The target is heat shock protein 15 from Coprothermobacter, possibly a single domain of it.

Target sequence: MRLDKFLKESGIIKRRTLAQRIIQAGYVKINGKLAKQSDPVKVDDMIEVDTPVAYTRYVVINVERPSKAELQERIKKTDDFS

Starting nanobody, numbered sequentially along the chain: EVQLVESGGGLVQAGGSLRLSCAASGFTLDKTATTWYRQAPGKEREWVAAIDMLDIIWYADSVKGRFTISRDNSKNTVYLQMNSLKPEDTAVYYCNVRDRDEYGNNTNYWGQGTQVTVSS

Modelled complex:
Amino acid sequence: MRLDKFLKESGIIKRRTLAQRIIQAGYVKINGKLAKQSDPVKVDDMIEVDTPVAYTRYVVINVERPSKAELQERIKKTDDFS
Amino acid sequence: EVQLVESGGGLVQAGGSLRLSCAASGFTLDKTATTWYRQAPGKEREWVAAIDMLDIIWYADSVKGRFTISRDNSKNTVYLQMNSLKPEDTAVYYCNVRDRDEYGNNTNYWGQGTQVTVSS
């Protein structure tokens, strides 16, 4: 499944067009590497979403249906001034 | 050399409006992310709205629908329009500029802050 579709279908990003823009902005990594919108997502991939307002990290558990990635870590950037 | 100057704060009645400005010099805002933070007495600093170089916008749930962030590249300034103000919005408001390199490393610049006081 394409990364942009996966982010929307998993509920990580509410709208597919927003997912595409977030990926284009360079806020998303798969397995530590900056991702592209069409990158394939597979089970056990680690996805990081690092925006100006939050950092979240997920592991992919299913790609066949609208699937959920398991949240691994969330950091709110209200407590990090660096 | 980089300076961020917030302005537009003041005293306003609940339900009123204010427009904050974050003017940058020595740096262009159209290639960075700008975030408004606020800090009330005895509270931790919290983000309220952000805008990045692609015009992706974030709002905290507590201000969504009441605050609007925008950027005027010709004036190198980011604005925060604050409508329907509540006493809970009373805080010092800071702008933050985040400059991100190609490896994802961030450098943060802060303004000195502007006081917003909302009376009931």

All structures and binding outcomes here are predictions from modeled complexes, not measurements.

## Design 1

Problem: Can I order D52E/D55T/R98L without worrying about losing binding?

Solution: No, predicted binding drops sharply, so the starting nanobody remains the template, the best design so far. In the template, binder Asp52 (CDR2) hydrogen-bonds to target Tyr27, Asp55 grazes target Arg21, and Arg98 (CDR3) lies near the like-charged target Lys77. The variant has no reliable placement, so no single substitution can be blamed.

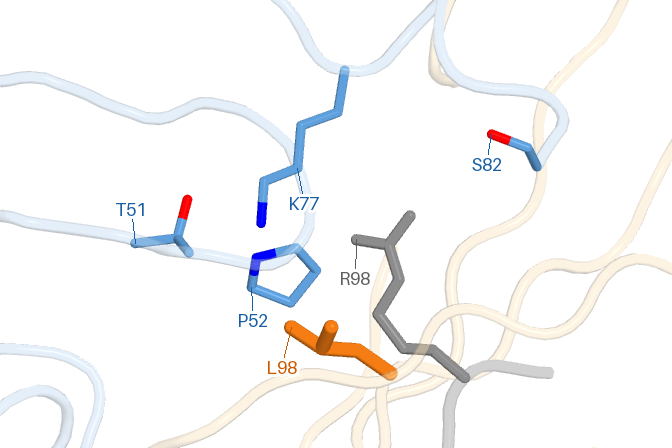
R98L near target Pro52 and Lys77, with the old side chain gray, the new one orange and target residues blue. Dashes in these pictures mark polar contacts in a single prediction; the discussion ignores those that don't recur across predictions.

## Design 2

Problem: Would ordering N108Q give me a better binder than I have now?

Solution: No, an equivalent binder is predicted, and the template stays. Binder Asn108 in CDR3 only brushes target Ser82, and the longer glutamine finds no lasting partner. This contact appears dispensable.

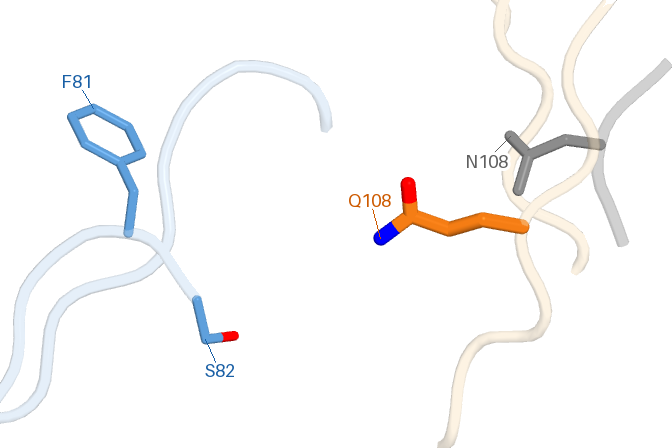
N108Q near target Phe81 and Ser82.

## Design 3

Problem: What's the likely effect of D52I/I56Y/R100W?

Solution: A large predicted loss in binding. Isoleucine cannot make binder Asp52's hydrogen bond to target Tyr27. Bulky rings also replace binder Ile56, which rests against target Arg21, and Arg100, which skims target Gly26 and Tyr27. Lost bonding or crowding could be responsible, but the new contacts are uncertain. The template stays.

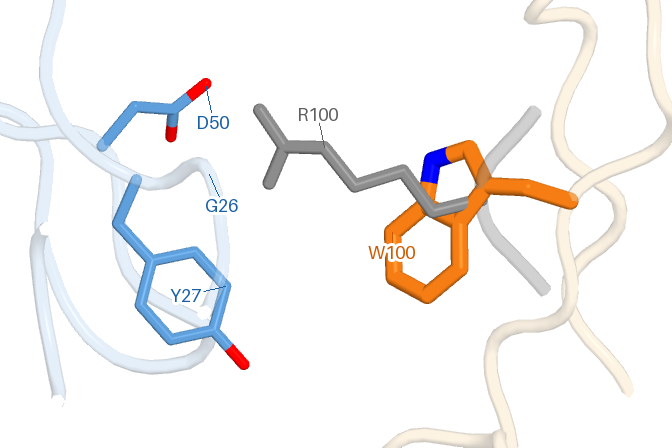
R100W, laid onto the template's pose, near target Gly26, Tyr27 and Asp50.

## Design 4

Problem: Weaker or stronger: the binder with A33S?

Solution: Neither, by prediction, so alanine stays. Binder Ala33 in CDR1 sits against target Pro52, and the similarly small serine does too. Binder Arg100 gains a hydrogen bond to the backbone of target Gly26, without evident benefit.

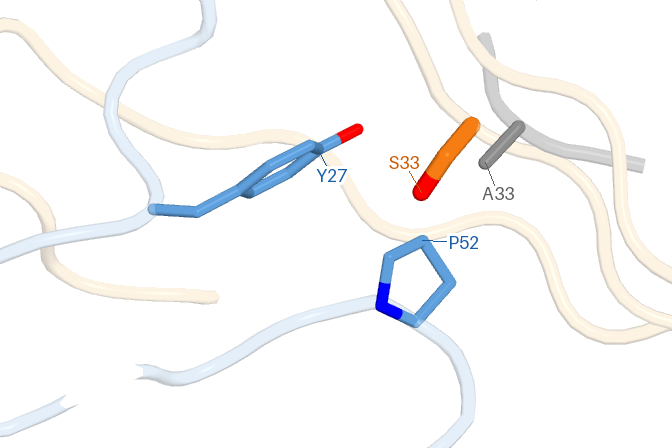
A33S near target Tyr27 and Pro52.

## Design 5

Problem: Can I order A50F/R98K/Y103L and expect to keep binding?

Solution: No, predicted binding falls steeply, and the template stays. Binder Ala50 in CDR2 lies at the edge of contact with target Pro52 and Val53, where phenylalanine may not fit. Lys98 keeps the positive charge, and the replaced Tyr103 hardly reaches target Lys29. With no trustworthy pose, crowding is only a guess.

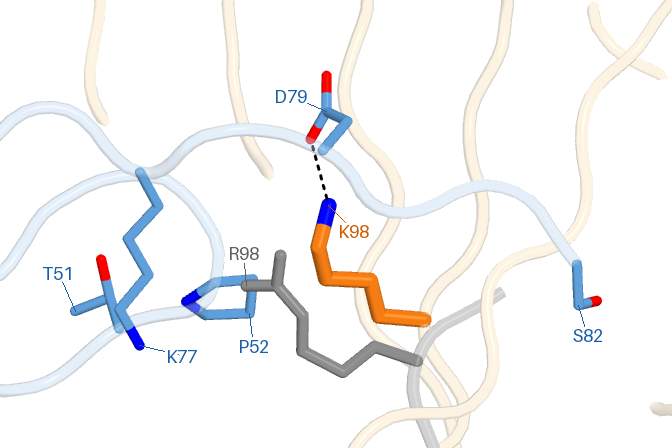
R98K near target Pro52, Lys77 and Asp79.

## Design 6

Problem: Would A50G/R98H/R100T give me a better binder?

Solution: No, a far worse one is predicted, and the template stays. The binder loses a methyl group beside target Pro52 and Val53, along with the arginines near target Lys77 and Tyr27. The model cannot place it with confidence, leaving the cause unresolved.

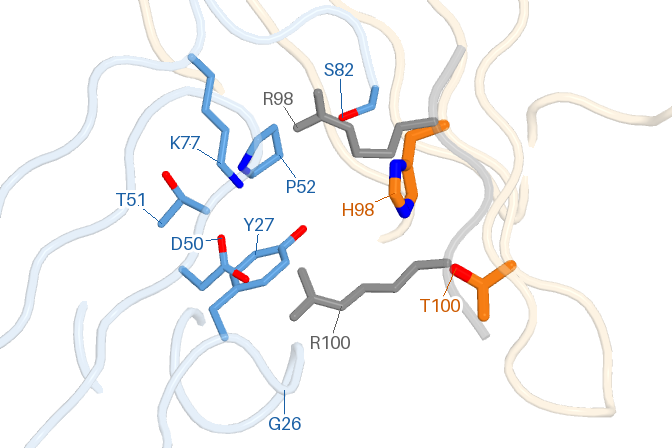
R98H/R100T, laid onto the template's pose, near target Tyr27, Asp50 and Lys77.

## Design 7

Problem: What's the likely effect of D55Y/W58L/N108M?

Solution: A large loss in predicted binding, so none is kept. Binder Trp58 in CDR2 spreads across target Tyr27, Thr51, Pro52 and Val53, whereas Asp55 and Asn108 are peripheral. The smaller leucine probably cannot cover that patch, although no dependable pose emerges and the substitution is not tested alone.

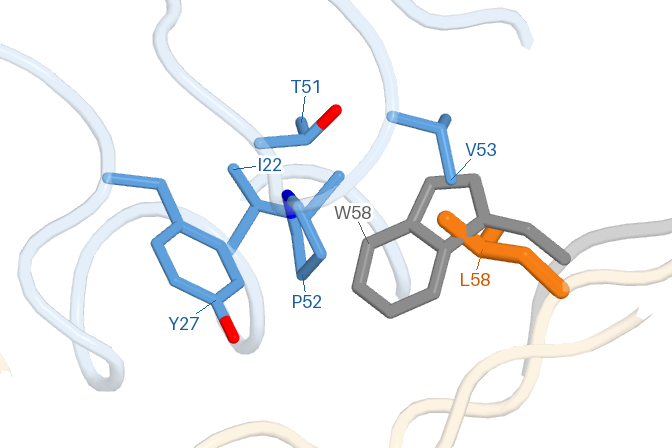
W58L near target Tyr27, Thr51, Pro52 and Val53.

## Design 8

Problem: Weaker or stronger: the binder with D52T?

Solution: Weaker, by prediction, so aspartate stays. Binder Thr52 touches target Tyr27 and Pro52 but lacks aspartate's hydrogen bond to Tyr27, and binder Trp58 loses contact with that tyrosine. These losses apparently outweigh a hydrogen bond gained between binder Arg100 and the backbone of target Gly26.

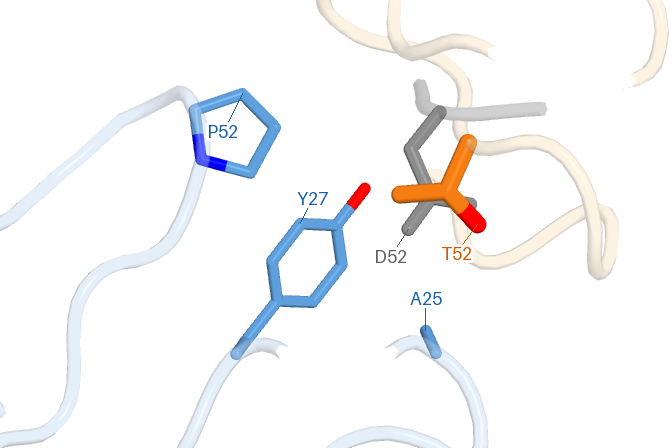
D52T near target Ala25, Tyr27 and Pro52.

## Design 9

Problem: Can I order L54I/W58Y/Y103P without risking binding?

Solution: No, binding is predicted to drop greatly, and the template stays. Binder Leu54 in CDR2 lies against target Gln24 and Ala25, with a backbone hydrogen bond to target Arg21. The design alters its branching, shrinks the ring at 58 and puts a rigid proline in CDR3. No credible pose results, and suspicion again falls on losing Trp58, without proof.

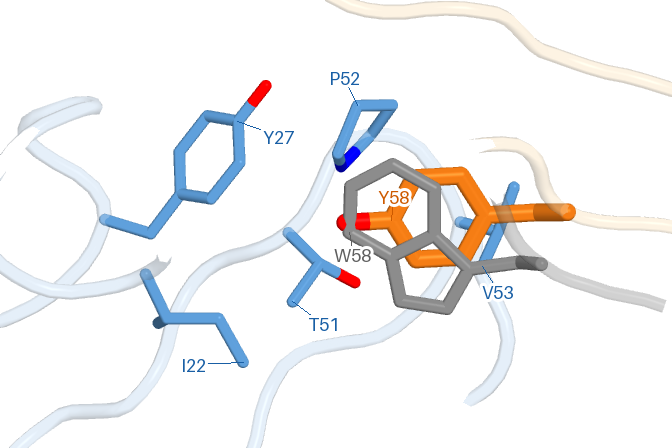
W58Y near target Tyr27, Thr51, Pro52 and Val53.

## Design 10

Problem: Would ordering D55E/R98K/R100A improve on what I have?

Solution: No, predicted binding is about the same, and the template stays. Binder Glu55 grazes target Arg21 as aspartate does, Lys98 touches target Pro52 instead of sitting by Lys77, and Ala100 has no stable contact. Lysine is tolerated here, which points toward A50F or Y103L in design 5.

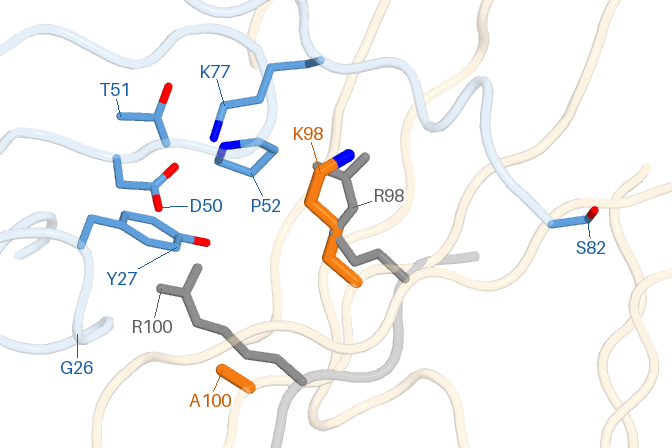
R98K/R100A near target Tyr27, Pro52 and Lys77.

## Design 11

Problem: What's the likely effect of A33G/R98L/N108Q?

Solution: A predicted loss, with an uncertain pose, so the template stays. N108Q alone is neutral, which implicates the other two substitutions. Glycine removes the binder methyl group that meets target Pro52. Leucine removes the charge near target Lys77, but any relief from repulsion does not rescue the design.

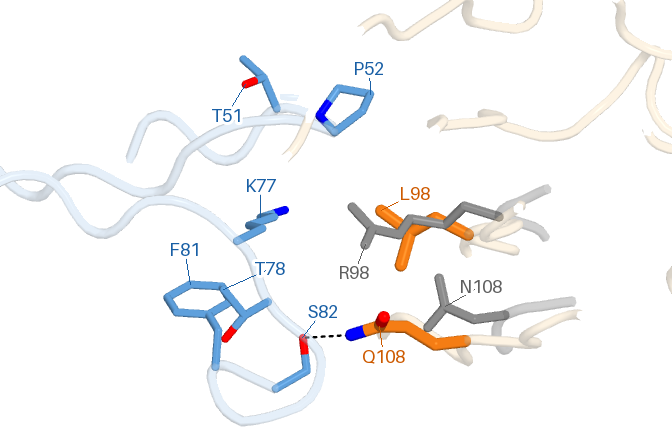
R98L/N108Q near target Pro52, Lys77 and Ser82.

## Design 12

Problem: Weaker or stronger: the binder with M53F?

Solution: Stronger, by prediction, and this becomes the template. Binder Met53 in CDR2 only skims target Ala25 and Tyr27, while phenylalanine settles against Ala25. A flat, rigid ring plausibly covers that small nonpolar residue better. Binder Arg100 also bonds to target Gly26's backbone, but does so in designs 4 and 8 without an overall gain.

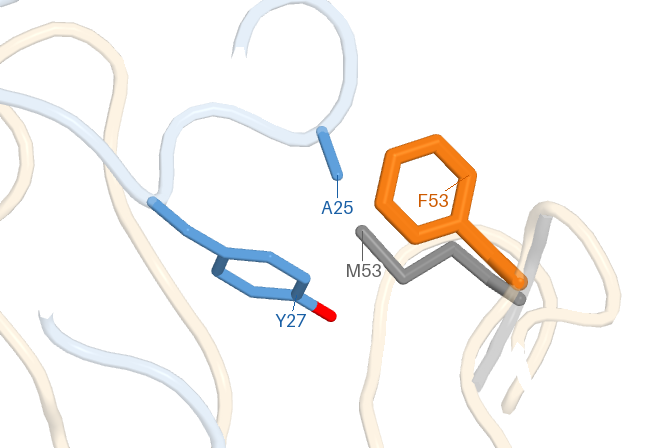
M53F near target Ala25 and Tyr27.

## Design 13

Problem: Can I order D52Q without worrying about losing binding?

Solution: No, predicted binding drops sharply, so aspartate stays. Binder Gln52 still touches target Tyr27, but the hydrogen bond disappears, as does binder Trp58's contact with that ring. Threonine causes the same losses, suggesting that the site needs aspartate's particular reach and charge, beyond mere polarity.

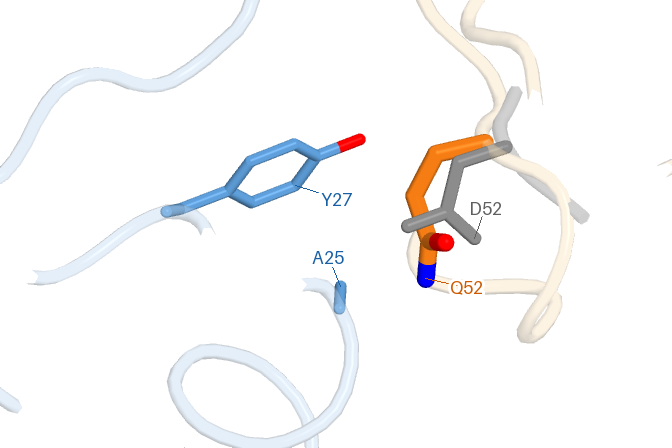
D52Q near target Ala25 and Tyr27.

## Design 14

Problem: Would ordering A50I give me a better binder?

Solution: No, a much worse one is predicted, so alanine stays. Binder Ile50 makes no more of target Pro52 and Val53 than alanine does, and the pose shifts. Binder Ala33 parts from target Pro52, Asp52 stops lying against target Tyr27, and Phe53 leaves target Ala25. The branched side chain seems too bulky for this spot.

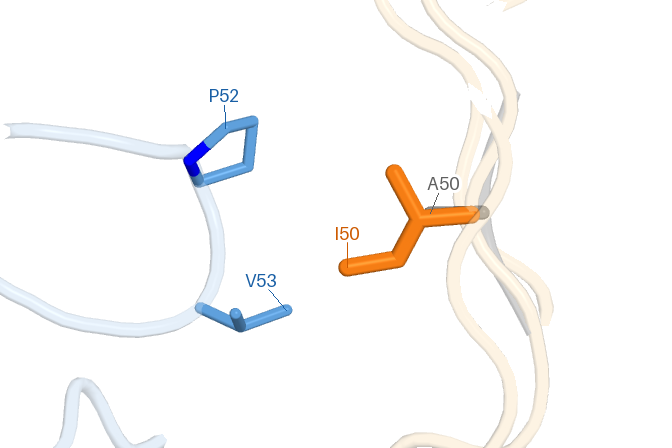
A50I near target Pro52 and Val53, with the old binder laid onto the new pose.

## Design 15

Problem: What's the likely effect of R100M?

Solution: A predicted gain, making this the template. Binder Arg100 has by now a salt bridge to target Asp50, backbone-directed hydrogen bonds to target Gly26 and Asp50, and contact with Gly26 and Tyr27. Methionine keeps only the contact with Tyr27. The contacts alone do not explain the gain, though an uncharged chain may be easier to bury against that ring.

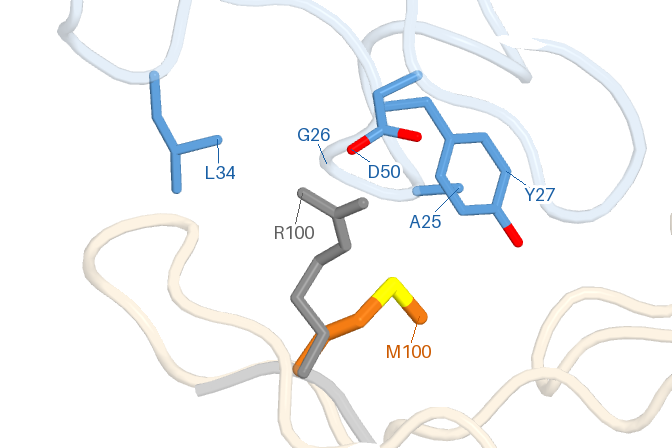
R100M near target Gly26, Tyr27 and Asp50.

## Design 16

Problem: Weaker or stronger: the binder with L29S/F53Y/N106Y?

Solution: Stronger, by prediction, and all three enter the template. Binder Tyr53 keeps the contact with target Ala25 and adds a hydrogen bond to its backbone. Binder Tyr106 in CDR3 preserves asparagine's hydrogen bond to target Asp50 and also rests against it. Position 29 in CDR1 has no lasting target contact either way.

Elsewhere, binder Met100 reaches target Gly26, and binder Asn105 replaces Gly104 in bonding to target Lys29. The tyrosines plausibly help by pairing a ring with a hydroxyl, but the credit cannot be divided.

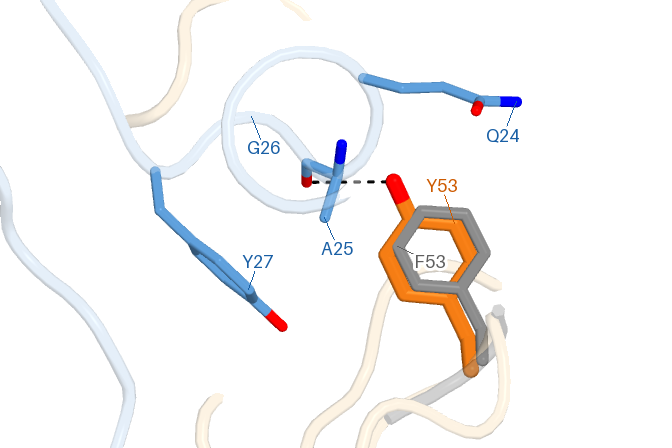
F53Y near target Gln24, Ala25, Gly26 and Tyr27.

## Design 17

Problem: Can I order G104P and expect to keep binding?

Solution: No, predicted binding falls, so glycine stays. Binder Gly104 in CDR3 lightly touches target Gly26, Lys29 and Leu34. Pro104 gains a backbone hydrogen bond to Lys29, binder Tyr103 meets Leu34, and binder Tyr106 bonds to Gly26's backbone. However, the binder loses Asn105's bond to Lys29, Tyr106's bond to target Asp50 and Ala33's contact with target Pro52. Proline probably forces the loop into a less suitable shape.

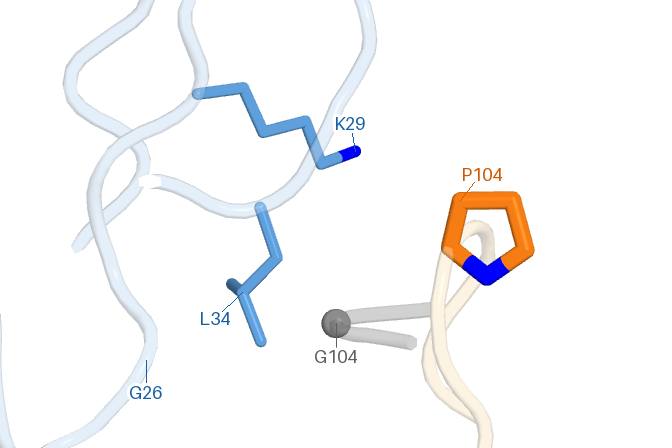
G104P near target Gly26, Lys29 and Leu34.

## What the target wants

The best is design 16, carrying L29S/M53Y/R100M/N106Y. It has a confidently modeled interface and is predicted to bind far better than the starting nanobody.

Final sequence: EVQLVESGGGLVQAGGSLRLSCAASGFTSDKTATTWYRQAPGKEREWVAAIDYLDIIWYADSVKGRFTISRDNSKNTVYLQMNSLKPEDTAVYYCNVRDMDEYGNYTNYWGQGTQVTVSS

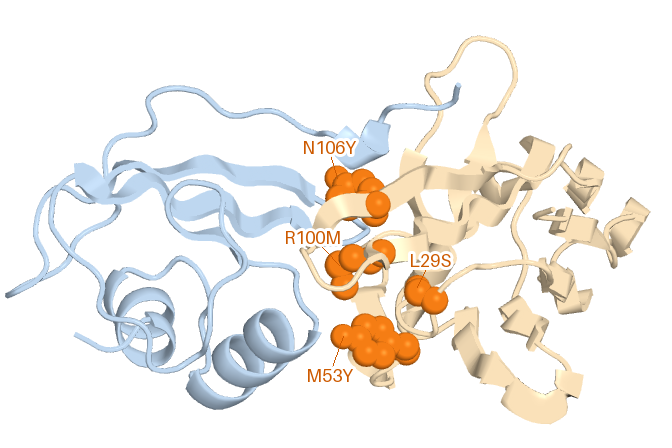
The final complex, with the target pale blue, the binder pale orange and side chains that differ from the start as orange spheres.

The predictions favor a binder built around target Tyr27 and the Thr51 to Val53 patch. Binder Asp52 hydrogen-bonds to Tyr27, broad Trp58 covers both, and small residues at 33 and 50 appear to leave room for a close fit. They also favor an aromatic ring at binder position 53 against target Ala25, and methionine at 100 against target Gly26 and Tyr27.

In the final model, binder Tyr106 hydrogen-bonds to target Asp50, Arg98 forms a salt bridge with it, and Asn105 bonds to target Lys29. Binder Leu54 and Ile56 cover the target helix from Arg21 to Ala25, while framework Trp47 and Trp110 meet target Val53 and Phe81.

The predictions argue against replacing binder Asp52, adding bulk at 50 or putting proline at 104. Shrinking Trp58 also looks unfavorable, although it is only tried alongside other substitutions.